The starting design is a 64-residue helical minibinder that lays its second and third helices, and the loop between them, against a polymerase nucleotidyl transferase domain-containing protein.

Target sequence: MDERVREIIKRIVEEADPDKVILFGSRAKGEGTKWSDYDICVLKSDRVKRNELEKRIYLKLFGIGVPVDIIVETMDRFEELKGNKFLIYHEIARYGRTIYEK

Starting binder: MTEEEYFERLKKVETDAEIYDLVAEFLMSQPDEDEDESEEARHERRAIRRRAAEGMRAAYRARQ

Modelled complex:
Amino acid sequence: MDERVREIIKRIVEEADPDKVILFGSRAKGEGTKWSDYDICVLKSDRVKRNELEKRIYLKLFGIGVPVDIIVETMDRFEELKGNKFLIYHEIARYGRTIYEK
Amino acid sequence: MTEEEYFERLKKVETDAEIYDLVAEFLMSQPDEDEDESEEARHERRAIRRRAAEGMRAAYRARQ
């Protein structure tokens, strides 16, 4: 596992106590470069203010050296939305790689 | 704070702590989620955060 991915997981777990973390986007598809964003979906079983938690995680990942993009969602809404091919959750379900799970 | 104001202030910061404080101020000034927000609006706010983070990293690199 990439050292940077380990650090990202560590900081997300500390801030959010997630149930599951999924890497998606170009890095998950093997198409990324060393400059590509880390596209990360953070799933929680509990209700959460999604935009607030995304902001906090962004700030927690300050200084890791590459761009990140964070999506926070509940497990239930992820399951509901992943069938809608016009939403990002479809791509996450199809191409995503689970990098952390409780 | 607007994205334009953020980038103008970012040109004036002098320390890593000032960069972090400005970025935190900008991100926390963005609208919070409400029950009526569309997924499209949420995606746009993520794009704003990505651009702000790119500016932050450029400011850090300029100081190295």
């Amino acid at each position: 596992m990439d050292e940077r991915v380990r650090e990202i997981i560590k900081r997300i777990v500390e801030e959010a106590d997630p149930d599951k973390v999924i890497l998606f986007g170009s890095r998950a598809k093997g198409e990324g470069t060393k400059w590509s964003d880390y596209d990360i979906c953070v799933l929680k079983s509990d209700r959460v203010k999604r935009n607030e938690l995304e902001k906090r995680i962004y700030l927690k990942l300050f200084g890791i050296g590459v761009p990140v993009d964070i999506i926070v969602e509940t497990m239930d809404r992820f399951e509901e939305l992943k069938g809608n091919k016009f939403l990002i959750y479809h791509e996450i379900a199809r191409y995503g790689r689970t990098i952390y799970e409780k | 704070m607007t994205e334009e104001e953020y980038f103008e202030r970012l040109k004036k910061v002098e320390t890593d702590a000032e960069i972090y404080d400005l970025v935190a101020e900008f991100l926390m000034s963005q609208p919070d989620e409400d029950e009526d927000e569309s997924e499209e609006a949420r995606h746009e706010r993520r794009a704003i955060r990505r651009r702000a983070a790119e500016g932050m990293r450029a400011a850090y690199r300029a100081r190295q």

The binder's second helix covers the target's hydrophobic Tyr58, Leu59 and Phe62, while its loop meets target Arg50, Asn51 and Lys55. The third helix offers arginines to the target's acidic Glu54 and Asp69 and ends beside Phe62.

All structures and effects on binding here are computed rather than measured, with outcomes reflecting how a structure prediction model rates the interface. Each step changes the reference, the best binder so far.

## Step 1: Position 45

Changing Arg45 to Lys is predicted to leave binding about the same, so the reference stays. Both side chains only graze target Asn51, and the swap preserves the positive charge.

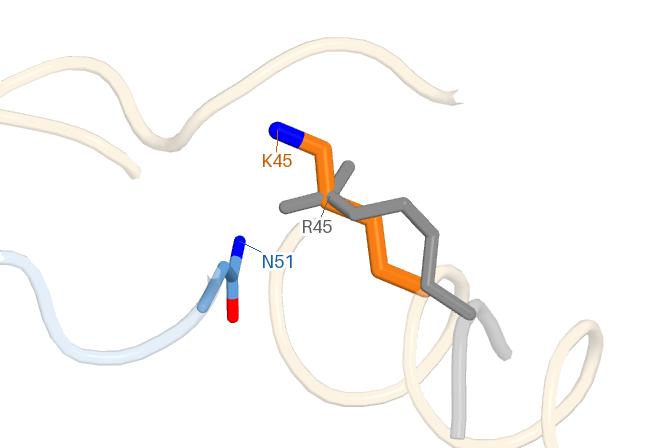
Arg45 to Lys beside target Asn51, with the old side chain gray, the new one orange and target residues blue. These views use one predicted model apiece and draw its polar contacts as dashes; only those that persist from model to model count as bonds in the text.

## Step 2: Positions 33 and 60

Glu33 to Asp with Tyr60 to Lys is about level by the score and is not kept. The shorter Asp33 still touches target Asn51 but loses a hydrogen bond to its backbone and a salt bridge to target Arg50. Lys60 gives up the tyrosine's packing against target Phe62. Neither original side chain appears essential here.

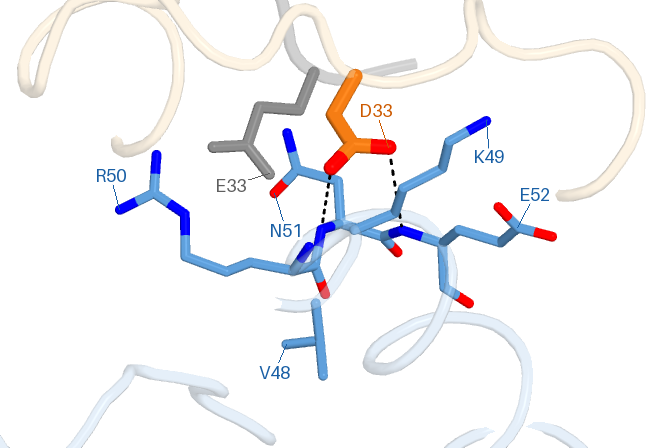
Glu33 to Asp near target Arg50, Asn51 and Glu52.

## Step 3: Position 32

Asp32 to Glu has little predicted effect on binding, leaving the reference unchanged. The longer acid loses the salt bridge to target Lys55, suggesting that this pairing contributes little.

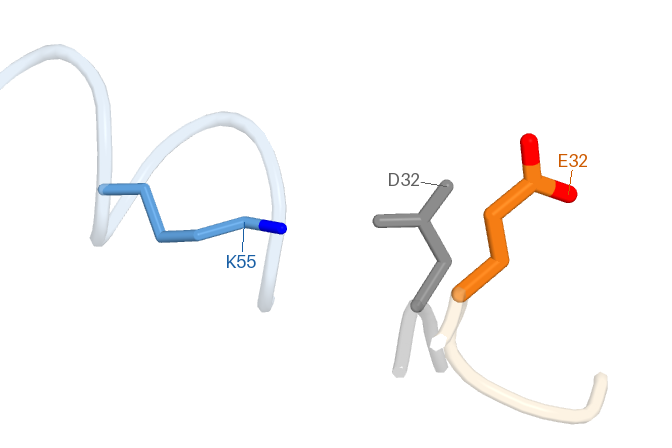
Asp32 to Glu with target Lys55.

## Step 4: Positions 23, 60 and 61

Together, Val23 to Leu, Tyr60 to Trp and Arg61 to Leu are predicted to stabilize the complex greatly, and this design becomes the reference. Leu23 rests against target Leu59, which valine hardly reached. The broader Trp60 ring covers target Gly63 as well as Phe62, and Leu61 brushes target Gly65. Binder Asp16 also settles against Phe62. Fuller burial of this hydrophobic patch is a likely explanation, though the three contributions cannot be separated here.

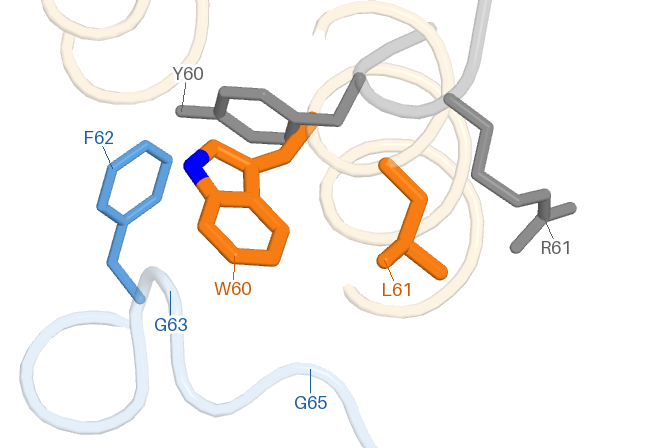
Tyr60 to Trp and Arg61 to Leu beside target Phe62, Gly63 and Gly65.

## Step 5: Positions 32, 39 and 56

Combining Asp32 to Thr, Glu39 to Ile and Met56 to Leu is predicted to impair binding severely, and all three are dropped. Salt bridges to target Lys55 and Arg77 disappear, although Ile39 gains contact with target Leu81. The branched Leu56 only skims target Phe62, where the flexible methionine fitted closely. No single change can be assigned the blame.

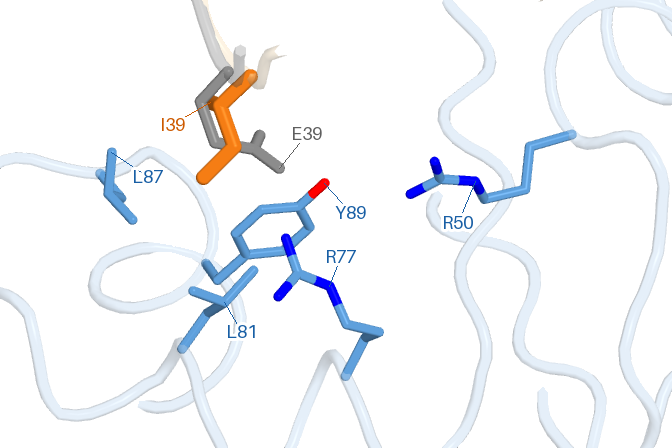
Glu39 to Ile among target Arg77, Leu81, Leu87 and Tyr89.

## Step 6: Positions 37 and 46

With Glu37 to His and Arg46 to Leu, the design is far inferior by the score and is set aside. His37 loses the hydrogen bond to target Asn51, and Leu46 scarcely reaches target Glu54 and Ile71, against which arginine lay. Leucine may be too short, although either change could be responsible.

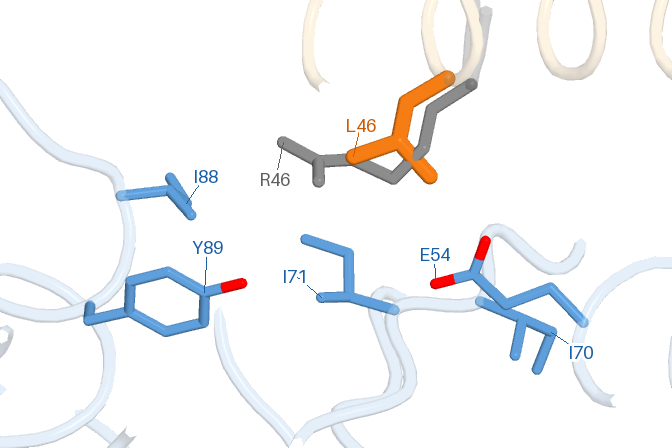
Arg46 to Leu near target Glu54, Ile70 and Ile71.

## Step 7: Position 16

Asp16 to Ala is predicted to destabilize the complex, so aspartate stays. Both residues touch target Phe62, and the contacts do not explain the difference. Aspartate often supports the start of a helix, which may matter here.

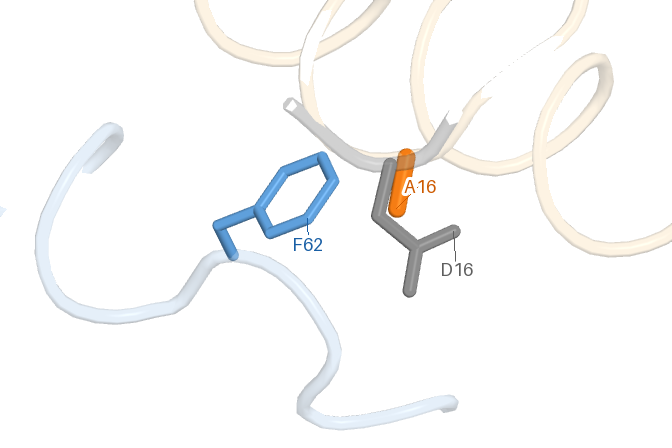
Asp16 to Ala beside target Phe62.

## Step 8: Position 60

Changing Trp60 to Gln is predicted to impair binding sharply, and the reference keeps tryptophan. Glutamine makes only glancing contact with target Phe62 and leaves Gly63 uncovered. Since tyrosine and lysine fared alike in step 2, the benefit seems specific to tryptophan's large ring system.

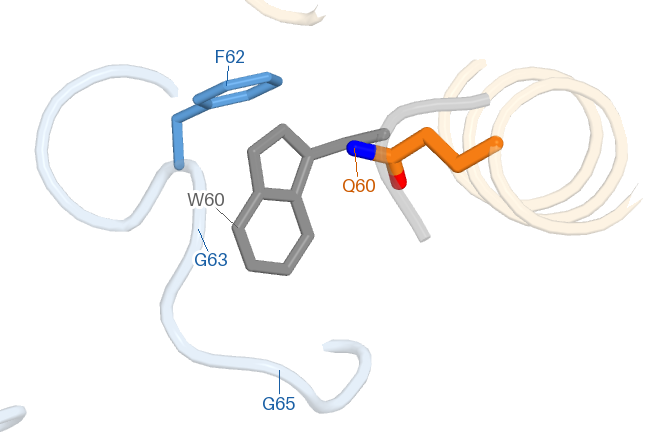
Trp60 to Gln with target Phe62, Gly63 and Gly65.

## Step 9: Position 16

Asp16 to Pro is far inferior by the score and is discarded. Proline hardly meets target Phe62, and the losses spread: binder Trp60 leaves target Gly63, while binder Met28 and Arg49 stop packing against target Lys55. Proline's rigid backbone may shift how the second helix sits.

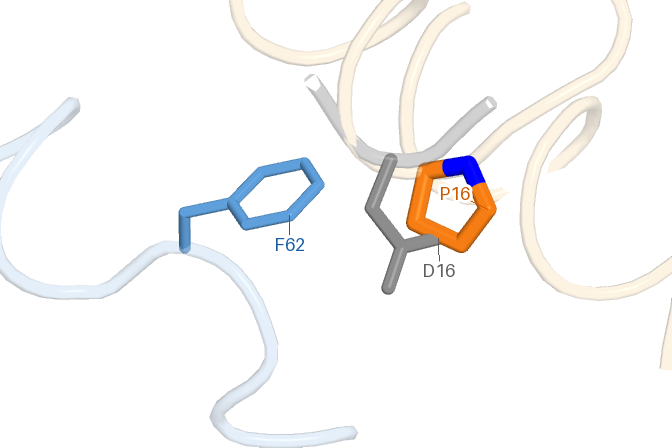
Asp16 to Pro beside target Phe62.

## Step 10: Positions 42 and 61

Arg42 to Val with Leu61 to Phe is predicted to destabilize the complex greatly, so neither is kept. Arginine formed a salt bridge with target Glu54 and hydrogen bonds to target Asn51 and the Val72 backbone. Valine's side chain can do none of this, although binder Arg46 takes over two of those partners. Phe61 loses a light touch on target Gly65. The disrupted arginine network is a plausible cause, but it is not tested alone.

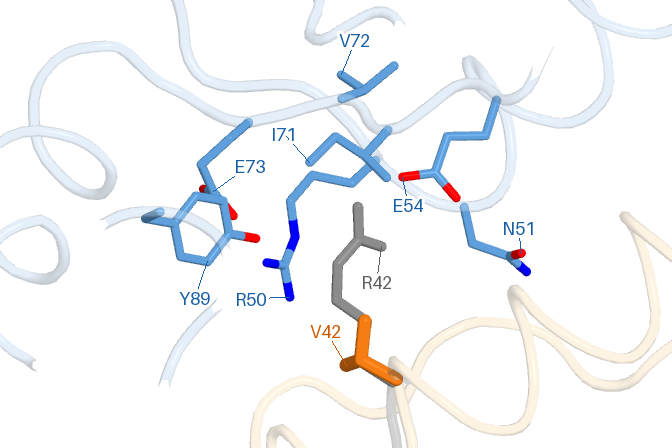
Arg42 to Val among target Arg50, Asn51, Glu54 and Val72.

## Step 11: Position 49

Arg49 to Leu is predicted to improve binding and enters the reference. Leucine gives up a salt bridge to target Glu54 and a hydrogen bond to Asn51, yet still nestles against target Glu54, Lys55 and Tyr58. The tyrosine ring and the hydrocarbon stems of those charged residues apparently suit a compact, nonpolar partner.

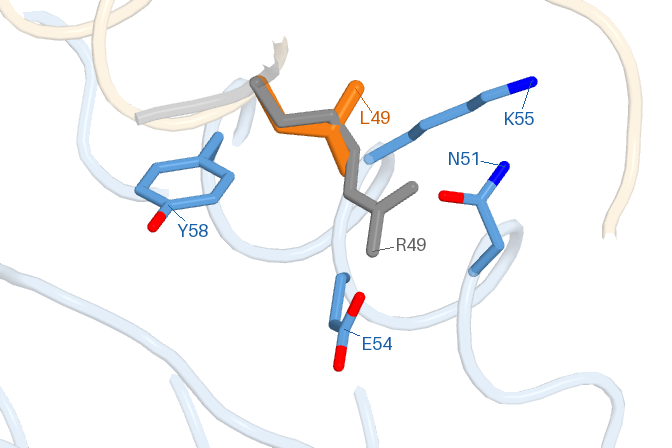
Arg49 to Leu with target Asn51, Glu54, Lys55 and Tyr58.

## Step 12: Positions 32 and 39

Asp32 to Asn plus Glu39 to Pro roughly ties by the score, and the reference stands. Asn32 replaces a like-charge encounter with target Glu52 with hydrogen bonds to Glu52 and Lys55. Pro39 keeps contact with target Leu87 but loses the salt bridge to Arg77. The effects may cancel, or both may be small.

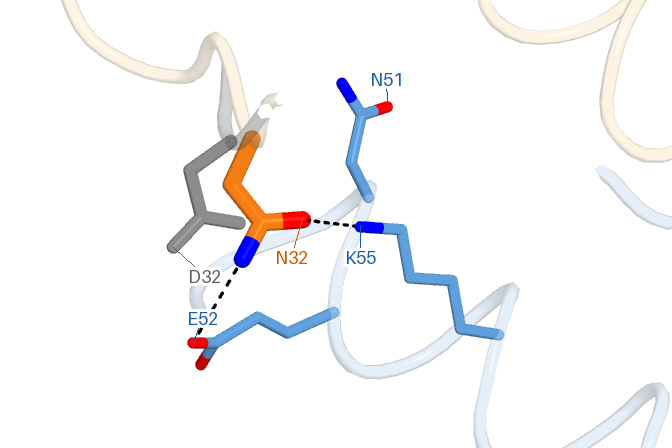
Asp32 to Asn near target Asn51, Glu52 and Lys55.

## Step 13: Position 46

Arg46 to Lys is predicted to impair binding, so arginine remains. Lysine still lies against target Glu54 but loses the salt bridges to Glu54 and Asp69, the hydrogen bond to the Ile70 backbone and the contact with Ile71. Charge alone seems insufficient: arginine's longer reach and forked tip can engage several partners at once.

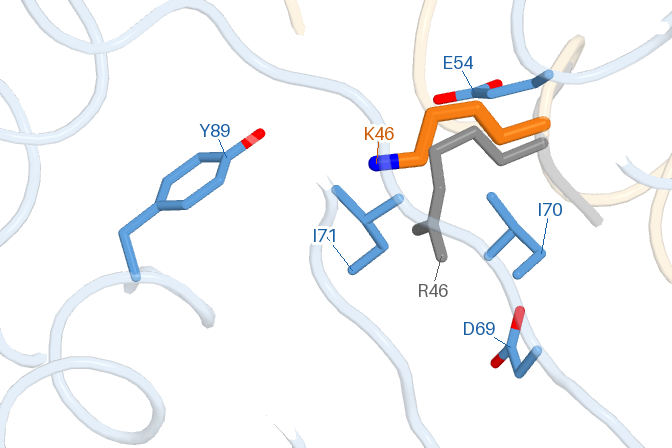
Arg46 to Lys among target Glu54, Asp69, Ile70 and Ile71.

## Step 14: Positions 20 and 50

Tyr20 to His with Arg50 to Lys leaves predicted binding much the same and is not carried forward. The smaller His20 retains target Phe62 but loses Leu59. Binder Lys50 trades a salt bridge with target Asp69 for one with Asp37, and binder Glu54 gains contact with target Pro67.

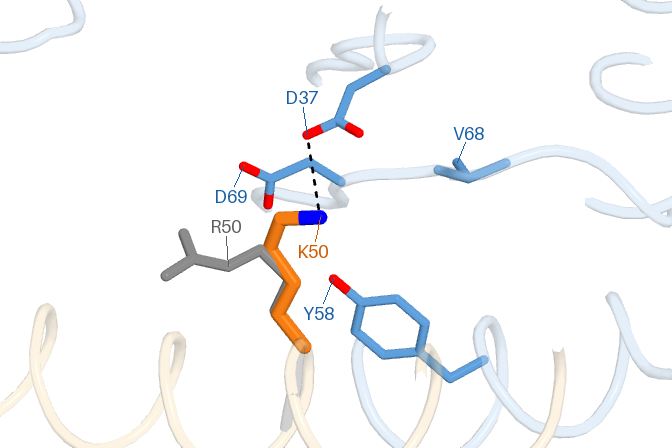
Binder Arg50 to Lys near target Asp37 and Asp69.

## Step 15: Position 33

On its own, Glu33 to Asp is about even by the score, so glutamate stays. Aspartate exchanges the salt bridge to target Arg50 for hydrogen bonds along the backbone of target Arg50, Asn51 and Glu52, while approaching Glu52's negative charge. The loop seems to accommodate either arrangement.

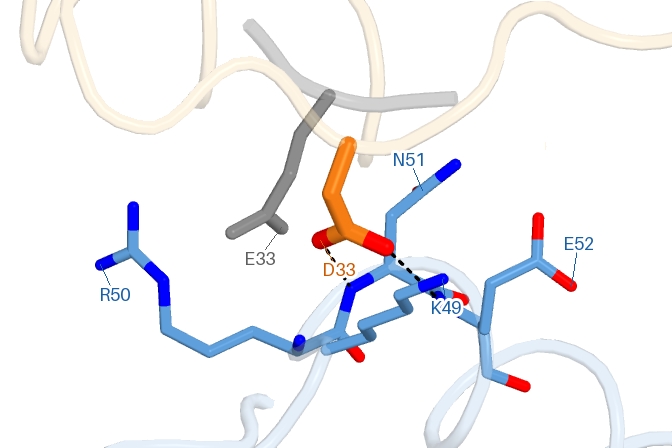
Glu33 to Asp beside target Lys49, Arg50, Asn51 and Glu52.

## Step 16: Positions 43 and 50

His43 to Gln with Arg50 to Lys is superior by the score and becomes the reference. Gln43 lightly touches target Ile71, Ile88 and Tyr89, where histidine had no lasting contact, and binder Glu39 gains a hydrogen bond to Tyr89. Lys50 again pairs with target Asp37. Comparison with step 14 points toward glutamine, although His20 could have masked a benefit from lysine there.

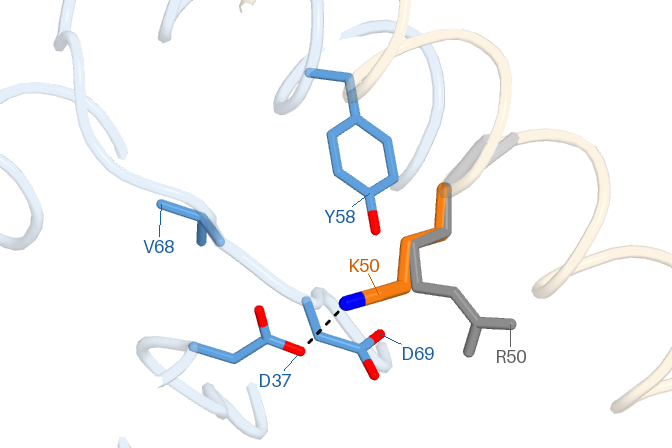
Binder Arg50 to Lys with target Asp37, Tyr58, Val68 and Asp69.

## Step 17: Positions 16, 33 and 54

Asp16 to Ala, Glu33 to Asp and Glu54 to Asp together leave the complex's predicted stability about unchanged, and the reference holds. Ala16 still touches target Phe62, and Asp33 repeats its backbone hydrogen bonds. Binder Asp54 loses target Pro67 while remaining near the like-charged Asp37. The contacts do not clearly explain why alanine's earlier penalty is absent.

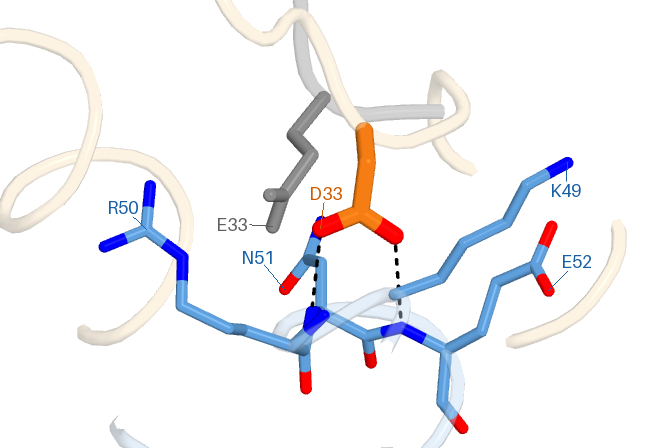
Glu33 to Asp with target Lys49, Arg50, Asn51 and Glu52.

## What this target wants

The best design comes from step 16 and is far superior to the start by the score, with a confidently modelled interface. It carries the new residues Leu23, Gln43, Leu49, Lys50, Trp60 and Leu61.

Final binder: MTEEEYFERLKKVETDAEIYDLLAEFLMSQPDEDEDESEEARQERRAILKRAAEGMRAAWLARQ

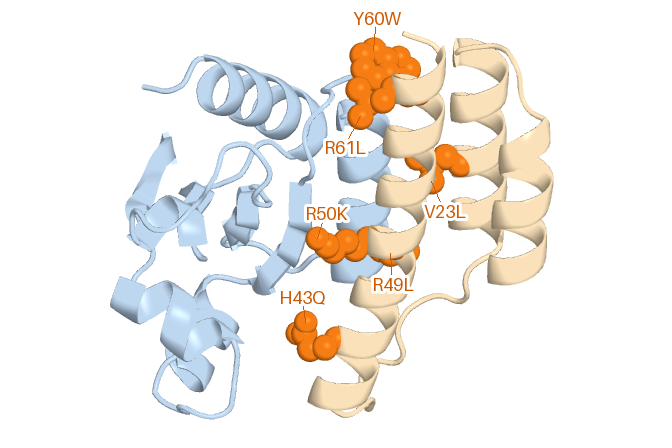
The final complex, with the target pale blue, the binder pale orange and side chains that differ from the start as orange spheres.

The predictions favor generous hydrophobic cover over the target's Tyr58, Leu59 and Phe62. The clearest evidence is for binder Trp60 over Phe62 and Gly63, and Leu49 against Tyr58. Binder Leu23 and Met56 fit this picture, although they were changed only in combinations.

Beside that patch, the predictions favor arginine at binder position 46, and probably 42, to reach target Glu54, Asp69 and the backbone of Ile70 and Val72. They also favor binder Gln43 together with Lys50, which faces target Asp37. Binder positions 32, 33 and 45 tolerate conservative swaps.

The changes to avoid, by these predictions, are replacing Trp60 with a smaller polar residue, shortening Arg46 even with its charge preserved, and substituting Asp16, especially with proline.